# Reshaping a minibinder against an AbiEi antitoxin

The target is AbiEi, a bacterial transcriptional regulator and type IV antitoxin.

Target sequence: MLLEDGTLKKLSQGLYYYPKITAFGDSPPKEDQLVRSFLKDDRFLLTSPNTYNRLGIGTTQLYNKRTVYNHKRHGEFKLGTRIFDFRMKAHFPKQLTPEFLLVDLVNNLDALGEDKQLILKNVLDKAKNMNTKKLIKSISAYGSIKAKKVFEPLL

Starting binder: MEMLAFWDRDGVTITLIDGNIVIEADLADGSIDAAFAEALRYLTDERERRVLREMRRLIKREVAEDRRRRRAAQ

All structures and binding outcomes here are computed, not measured.

## Design 1: D8L and R47H

Binder D8 forms salt bridges with target K40 and R73, while binder R47 grazes target T7, Y18 and I21. In our computational screen, D8L with R47H is predicted to weaken binding greatly. The variant cannot be placed reliably. Leucine cannot pair with positive charges, a plausible cause, though R47H may contribute. The starting binder remains the template, the best design so far.

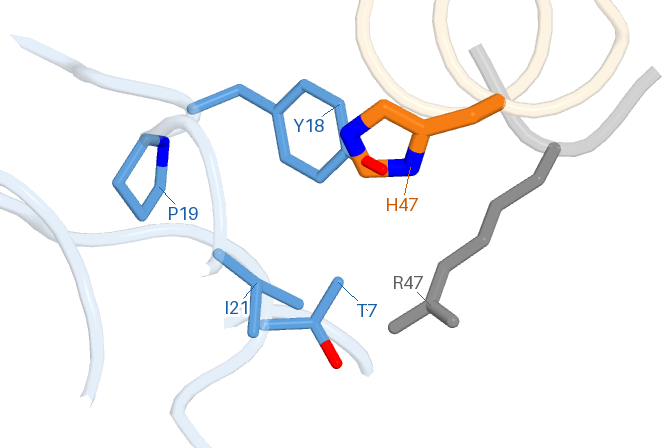
R47H near target T7, Y18, P19 and I21, overlaid on the template's pose, with the old side chain gray, the new orange and the target blue. Here and below, any dashes link polar atoms that lie close in one sampled model; the description keeps to bonds found in a majority of the models.

## Design 2: T13N and E48D

Binder T13 lightly contacts target S37 and K40, and binder E48 skims target Y18. The T13N/E48D variant is predicted to bind the target better. N13 hydrogen-bonds to the side chain and backbone of S37 and rests against K40, while D48 stays peripheral. Binder R47 also gains a hydrogen bond to Y18. Asparagine's amide is the likelier contributor, and both substitutions enter the template.

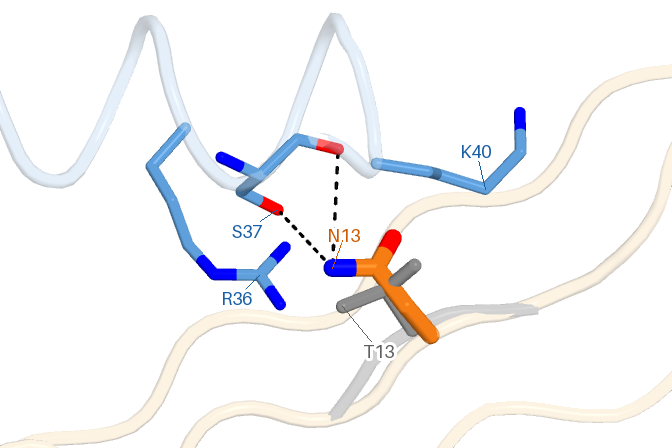
T13N beside target R36, S37 and K40.

## Design 3: D8A and L58G

Binder D8 pairs with target K40 and R73, and binder L58 lies against target Y16. If D8A and L58G are introduced, binding is expected to weaken sharply. No dependable pose emerges. Alanine removes the charge, while glycine removes a hydrophobic contact and may destabilize the second helix, so either could be responsible.

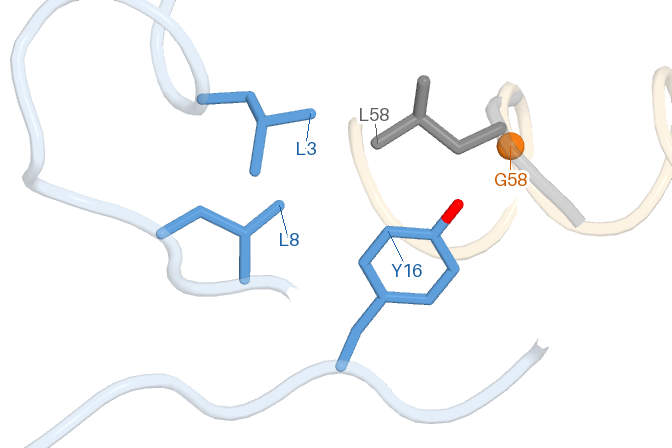
L58G near target L3, L8 and Y16, overlaid on the template's pose.

## Design 4: M3V and T15K

Binder M3 meets target Y18 through backbone hydrogen bonding and side-chain packing; binder T15 brushes target Q33 and S37. Engineered into the template, M3V and T15K loosen predicted binding considerably. V3 keeps the Y18 contacts, but K15 sits near positively charged target R36, and binder N13 loses a hydrogen bond to S37. Charge repulsion is the likelier explanation.

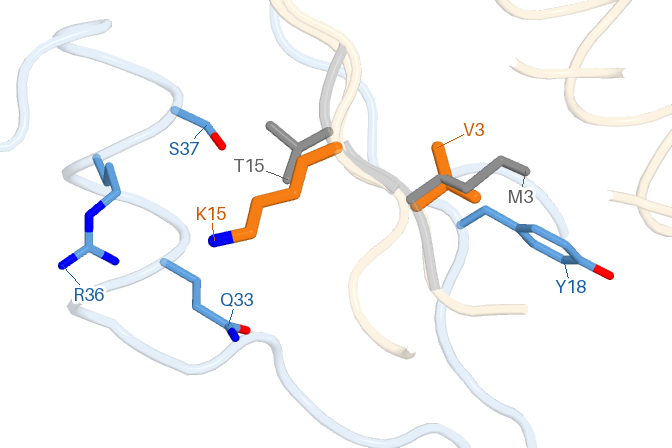
M3V and T15K with target Y18, Q33, R36 and S37.

## Design 5: L58K and E62Q

Binder L58 and E62 both touch target Y16; E62 also hydrogen-bonds to it and forms a salt bridge with target K10. L58K with E62Q is predicted to leave binding about unchanged, so the template stays. Q62 loses the salt bridge but keeps the hydrogen bond, and K58 contacts target L8 and Y16. Lysine's hydrocarbon stem can apparently stand in for leucine.

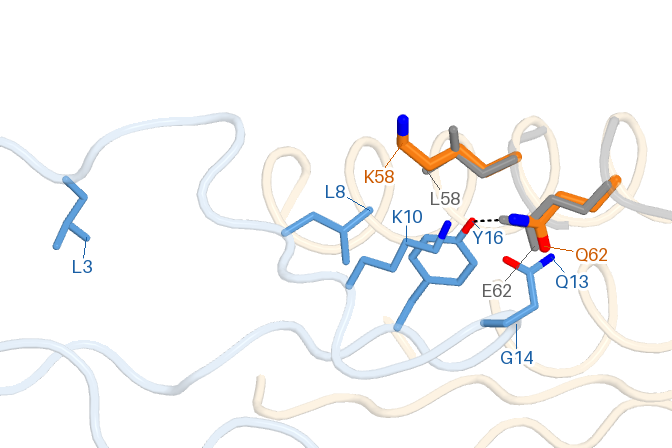
L58K and E62Q among target L3, L8, K10, Q13, G14 and Y16.

## Design 6: M1Y

Binder M1 has only glancing contact with target Y18. The M1Y variant is expected to bind about equally well and is not retained. Tyrosine is just as marginal, suggesting that this terminus contributes little, although binder D18 gains a salt bridge to target K20 elsewhere.

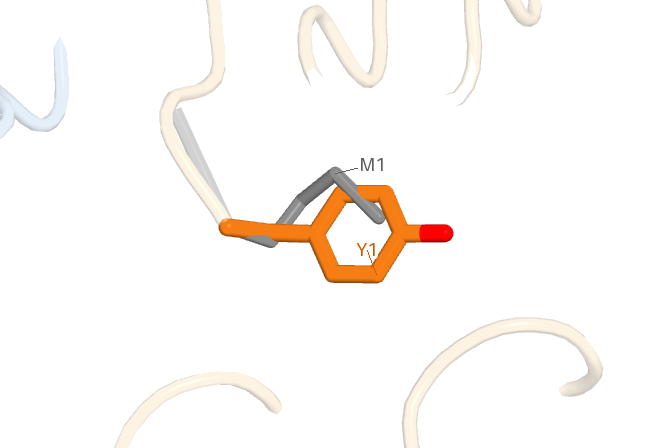
M1Y, with no target residue close enough to draw.

## Design 7: L4E

Binder L4, on the first strand, nestles among target Y17, Q33, L34 and S37. If L4E is introduced, modelled binding weakens greatly. Glutamate touches target L15 and hydrogen-bonds to S37 but gives up leucine's packing. That bond probably cannot repay the cost of placing a charge in a largely nonpolar site.

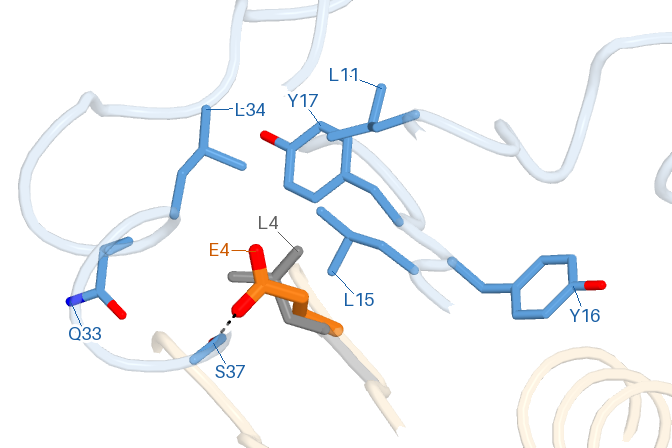
L4E among target L15, Y17, Q33, L34 and S37.

## Design 8: D10G and N13T

Binder D10, in a loop, grazes target K40, while binder N13 hydrogen-bonds to target S37. Engineered into the template, D10G and N13T loosen predicted binding. G10 makes no lasting contact, and T13 touches K40 without bonding to S37. This supports a role for asparagine, though the loop substitution may also matter.

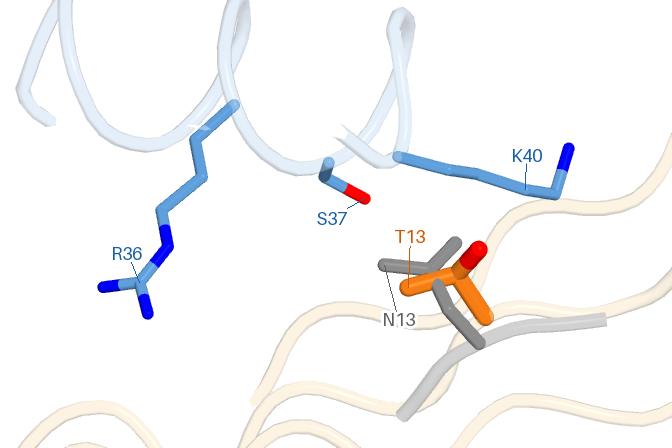
N13T beside target R36, S37 and K40.

## Design 9: R50K

Binder R50, on the second helix, just reaches target L2. In the screen, R50K is predicted to strengthen binding, and it joins the template. Lysine scarcely touches L2 either, so its own contacts do not explain the gain. Binder V51 and E54 now meet target L8, and binder E24 meets target R36, perhaps reflecting a small shift in pose.

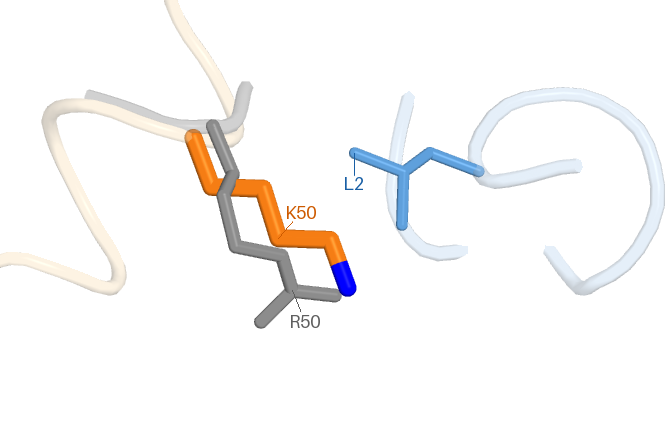
R50K near target L2.

## Design 10: F6M and V12S

Binder F6 fits against target G14, L15, S37, F38 and K40; binder V12 skims K40. The F6M/V12S variant is predicted to bind the target less well. M6 loses G14 and S37, while S12 remains marginal. A flat aromatic ring may fill this site better than a flexible chain, although losing valine could also unsettle the binder's second strand.

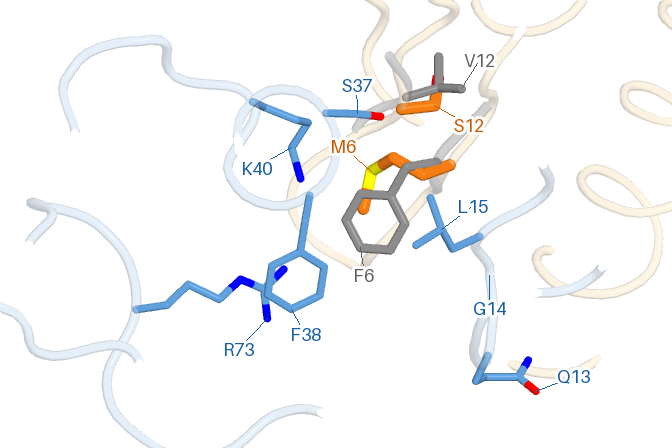
F6M and V12S near target G14, L15, S37, F38 and K40.

## Design 11: G11K and T15V

Binder G11 lies at the fringe of target K40, and binder T15 rests on target Q33. If G11K and T15V are introduced, binding is expected to weaken greatly. The pose becomes uncertain, leaving no contacts to interpret. Lysine might repel K40 or strain a backbone shape that needs glycine, but T15V cannot be excluded.

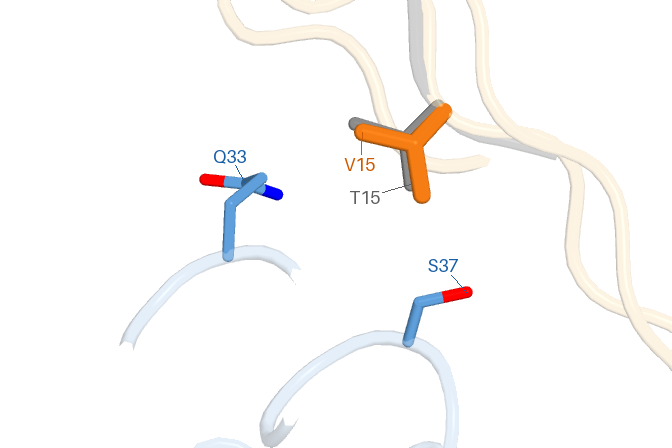
T15V near target Q33 and S37, overlaid on the template's pose.

## Design 12: A5I and E24A

Binder A5 makes a backbone hydrogen bond with target Y16, and binder E24 forms a salt bridge with target R36. Engineered into the template, A5I and E24A loosen predicted binding. I5 keeps its bond, but A24 loses contact, and binder V51, E54 and M55 shed packing against target L8 or Y16. The missing bridge or crowding by isoleucine could be responsible.

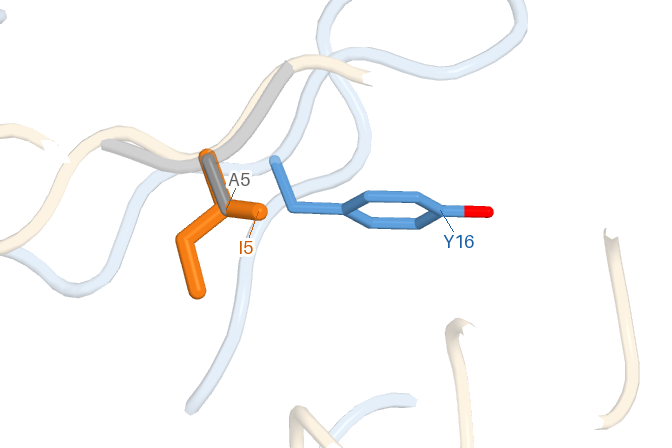
A5I beside target Y16.

## Design 13: L4E

In the present template, binder L4 still contacts target Y17, Q33, L34 and S37. L4E is again predicted to weaken binding severely. This time no reliable pose is found, consistent with a site that tolerates charge poorly.

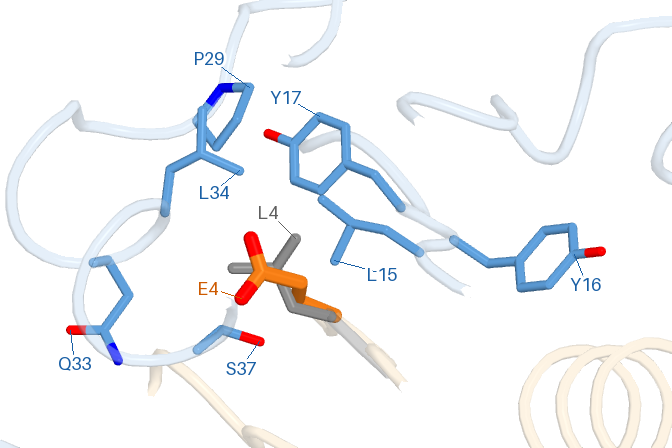
L4E near target L15, Y17, Q33, L34 and S37, overlaid on the template's pose.

## Design 14: L4M and V12I

Binder L4 occupies that same site, while binder V12 brushes target K40. The L4M/V12I variant is predicted to bind about equally well, leaving the template unchanged. M4 keeps leucine's partners and adds target L15; I12 stays peripheral. Position 4 seems to accept another sizeable hydrophobic side chain.

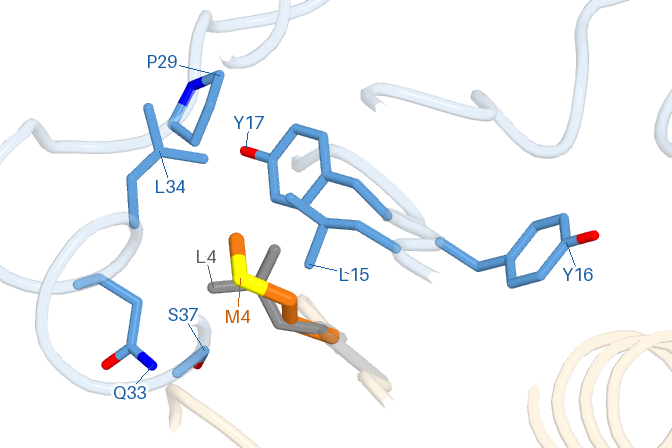
L4M among target L15, Y17, Q33, L34 and S37.

## Design 15: I59R and E62Q

Binder I59 leans on target Y16. Binder E62 pairs with target K10 and hydrogen-bonds to target Q13, G14 and Y16. If I59R and E62Q are introduced, modelled binding weakens. R59 makes no steady contact, and Q62 keeps only the Q13 bond. Since E62Q is tolerated in design 5, I59R is the stronger suspect, though the template and accompanying substitution differ.

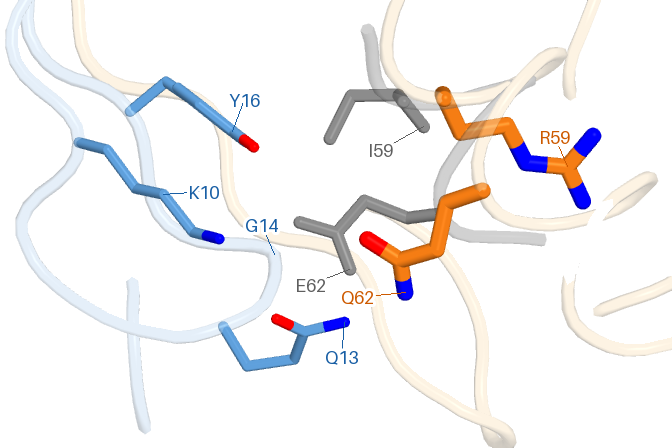
I59R and E62Q near target K10, Q13, G14 and Y16.

## Design 16: N13Q and E62I

Binder N13 hydrogen-bonds to target S37, while binder E62 makes polar contacts with target K10, Q13, G14 and Y16. Engineered into the template, N13Q and E62I loosen predicted binding greatly. Q13 of the binder preserves asparagine's contacts, whereas I62 retains only packing against Y16. Losing the polar contacts at position 62 is the likelier cause.

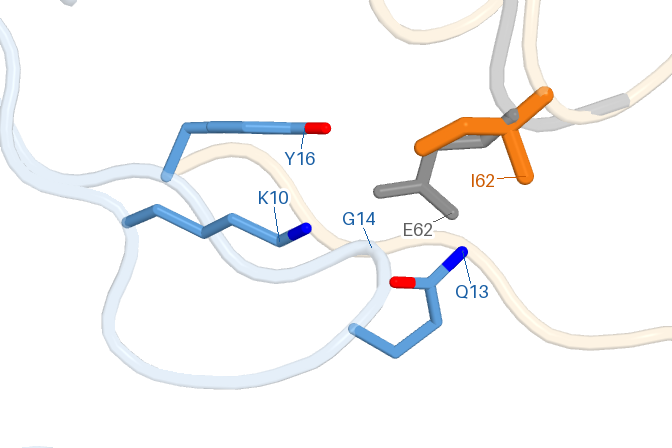
E62I near target K10, Q13, G14 and Y16.

## Design 17: T15S and E24R

Binder T15 touches target Q33, and binder E24, on the third strand, pairs with target R36. In the screen, T15S with E24R is predicted to strengthen binding, and both enter the template. S15 only grazes Q33 and target S37. R24 lies along target K40 and D41 and forms a salt bridge with target D42. Reaching this acidic loop plausibly outweighs losing R36, though serine may contribute.

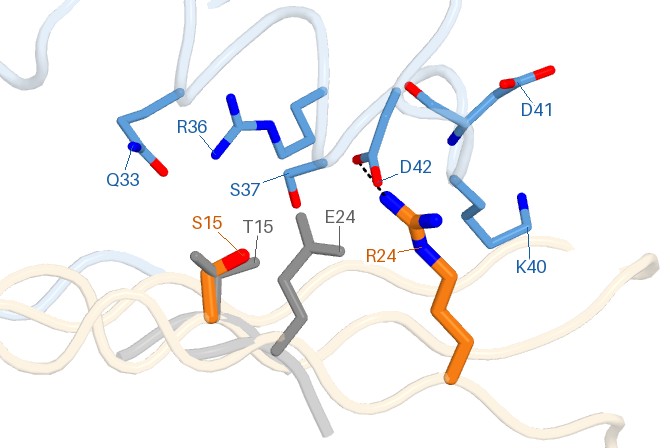
T15S and E24R near target Q33, R36, S37, K40, D41 and D42, with the old binder overlaid on the new pose.

## Design 18: M3R and E62L

Binder M3 lies against target Y18, and binder E62 bonds with target K10 and Y16. The M3R/E62L variant is expected to bind the target far less well. It has no trustworthy pose. Leucine, like isoleucine, cannot make glutamate's polar contacts, but arginine at position 3 may also be disruptive.

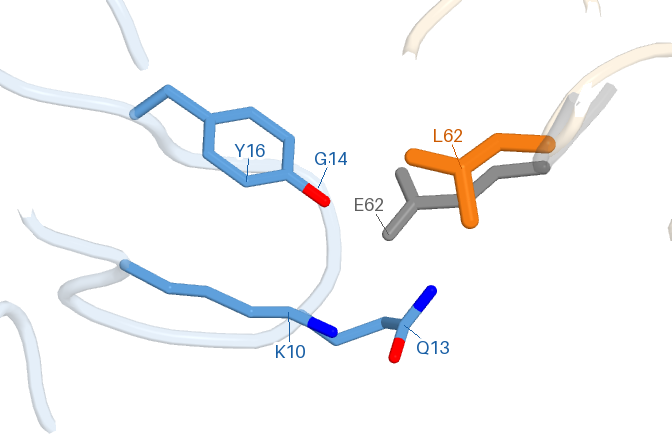
E62L near target K10, Q13, G14 and Y16, overlaid on the template's pose.

## Design 19: L4A

Binder L4 fills the space among target Y17, Q33, L34 and S37. If L4A is introduced, binding is expected to weaken greatly. Alanine only skims target Y16, Y17 and S37. Alongside the glutamate and methionine variants, this suggests that the site needs bulk as well as hydrophobicity.

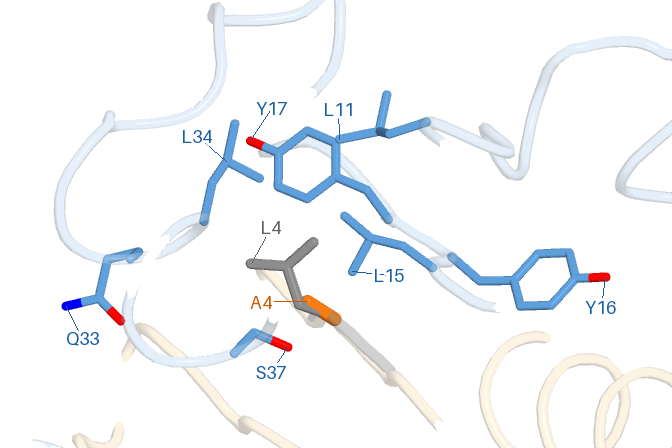
L4A among target L15, Y17, Q33, L34 and S37.

## The final design

Design 17 is the best overall, carrying T13N, T15S, E24R, E48D and R50K. Its interface is confidently modelled, and its predicted binding is far better than that of the starting binder.

Final binder: MEMLAFWDRDGVNISLIDGNIVIRADLADGSIDAAFAEALRYLTDERDRKVLREMRRLIKREVAEDRRRRRAAQ

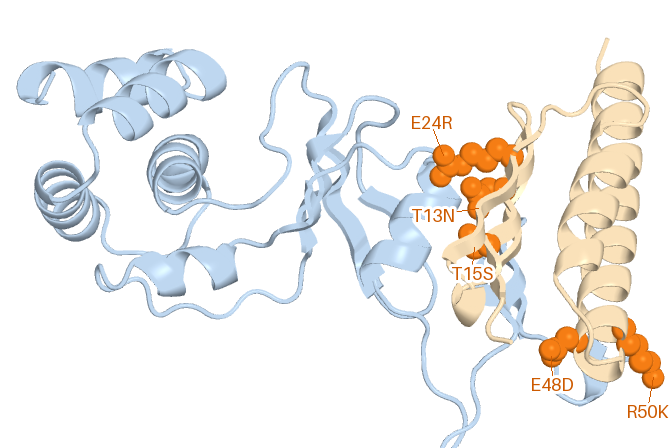
The final complex, with the target pale blue, the binder pale orange and the substituted side chains as orange spheres.

## What this target wants

The predictions favor a binder strand whose residues 3, 5 and 7 pair through their backbones with target Y18, Y16 and G14. The clearest preference is a sizeable hydrophobic residue at binder position 4, leucine or methionine, and not alanine or glutamate.

Evidence from paired substitutions is less certain. On the binder, it favors phenylalanine at 6 against target L15 and F38, aspartate at 8 facing target K40 and R73, asparagine at 13 beside target S37, and arginine at 24 reaching target D42. Around target Y16, it favors isoleucine at binder position 59, a long hydrocarbon portion at 58, and a hydrogen-bonding residue at 62, preferably glutamate.

The predictions argue against lysine at binder positions 11 and 15, near the target's positive charges, as well as glycine at 58 and nonpolar replacements at 8 or 62.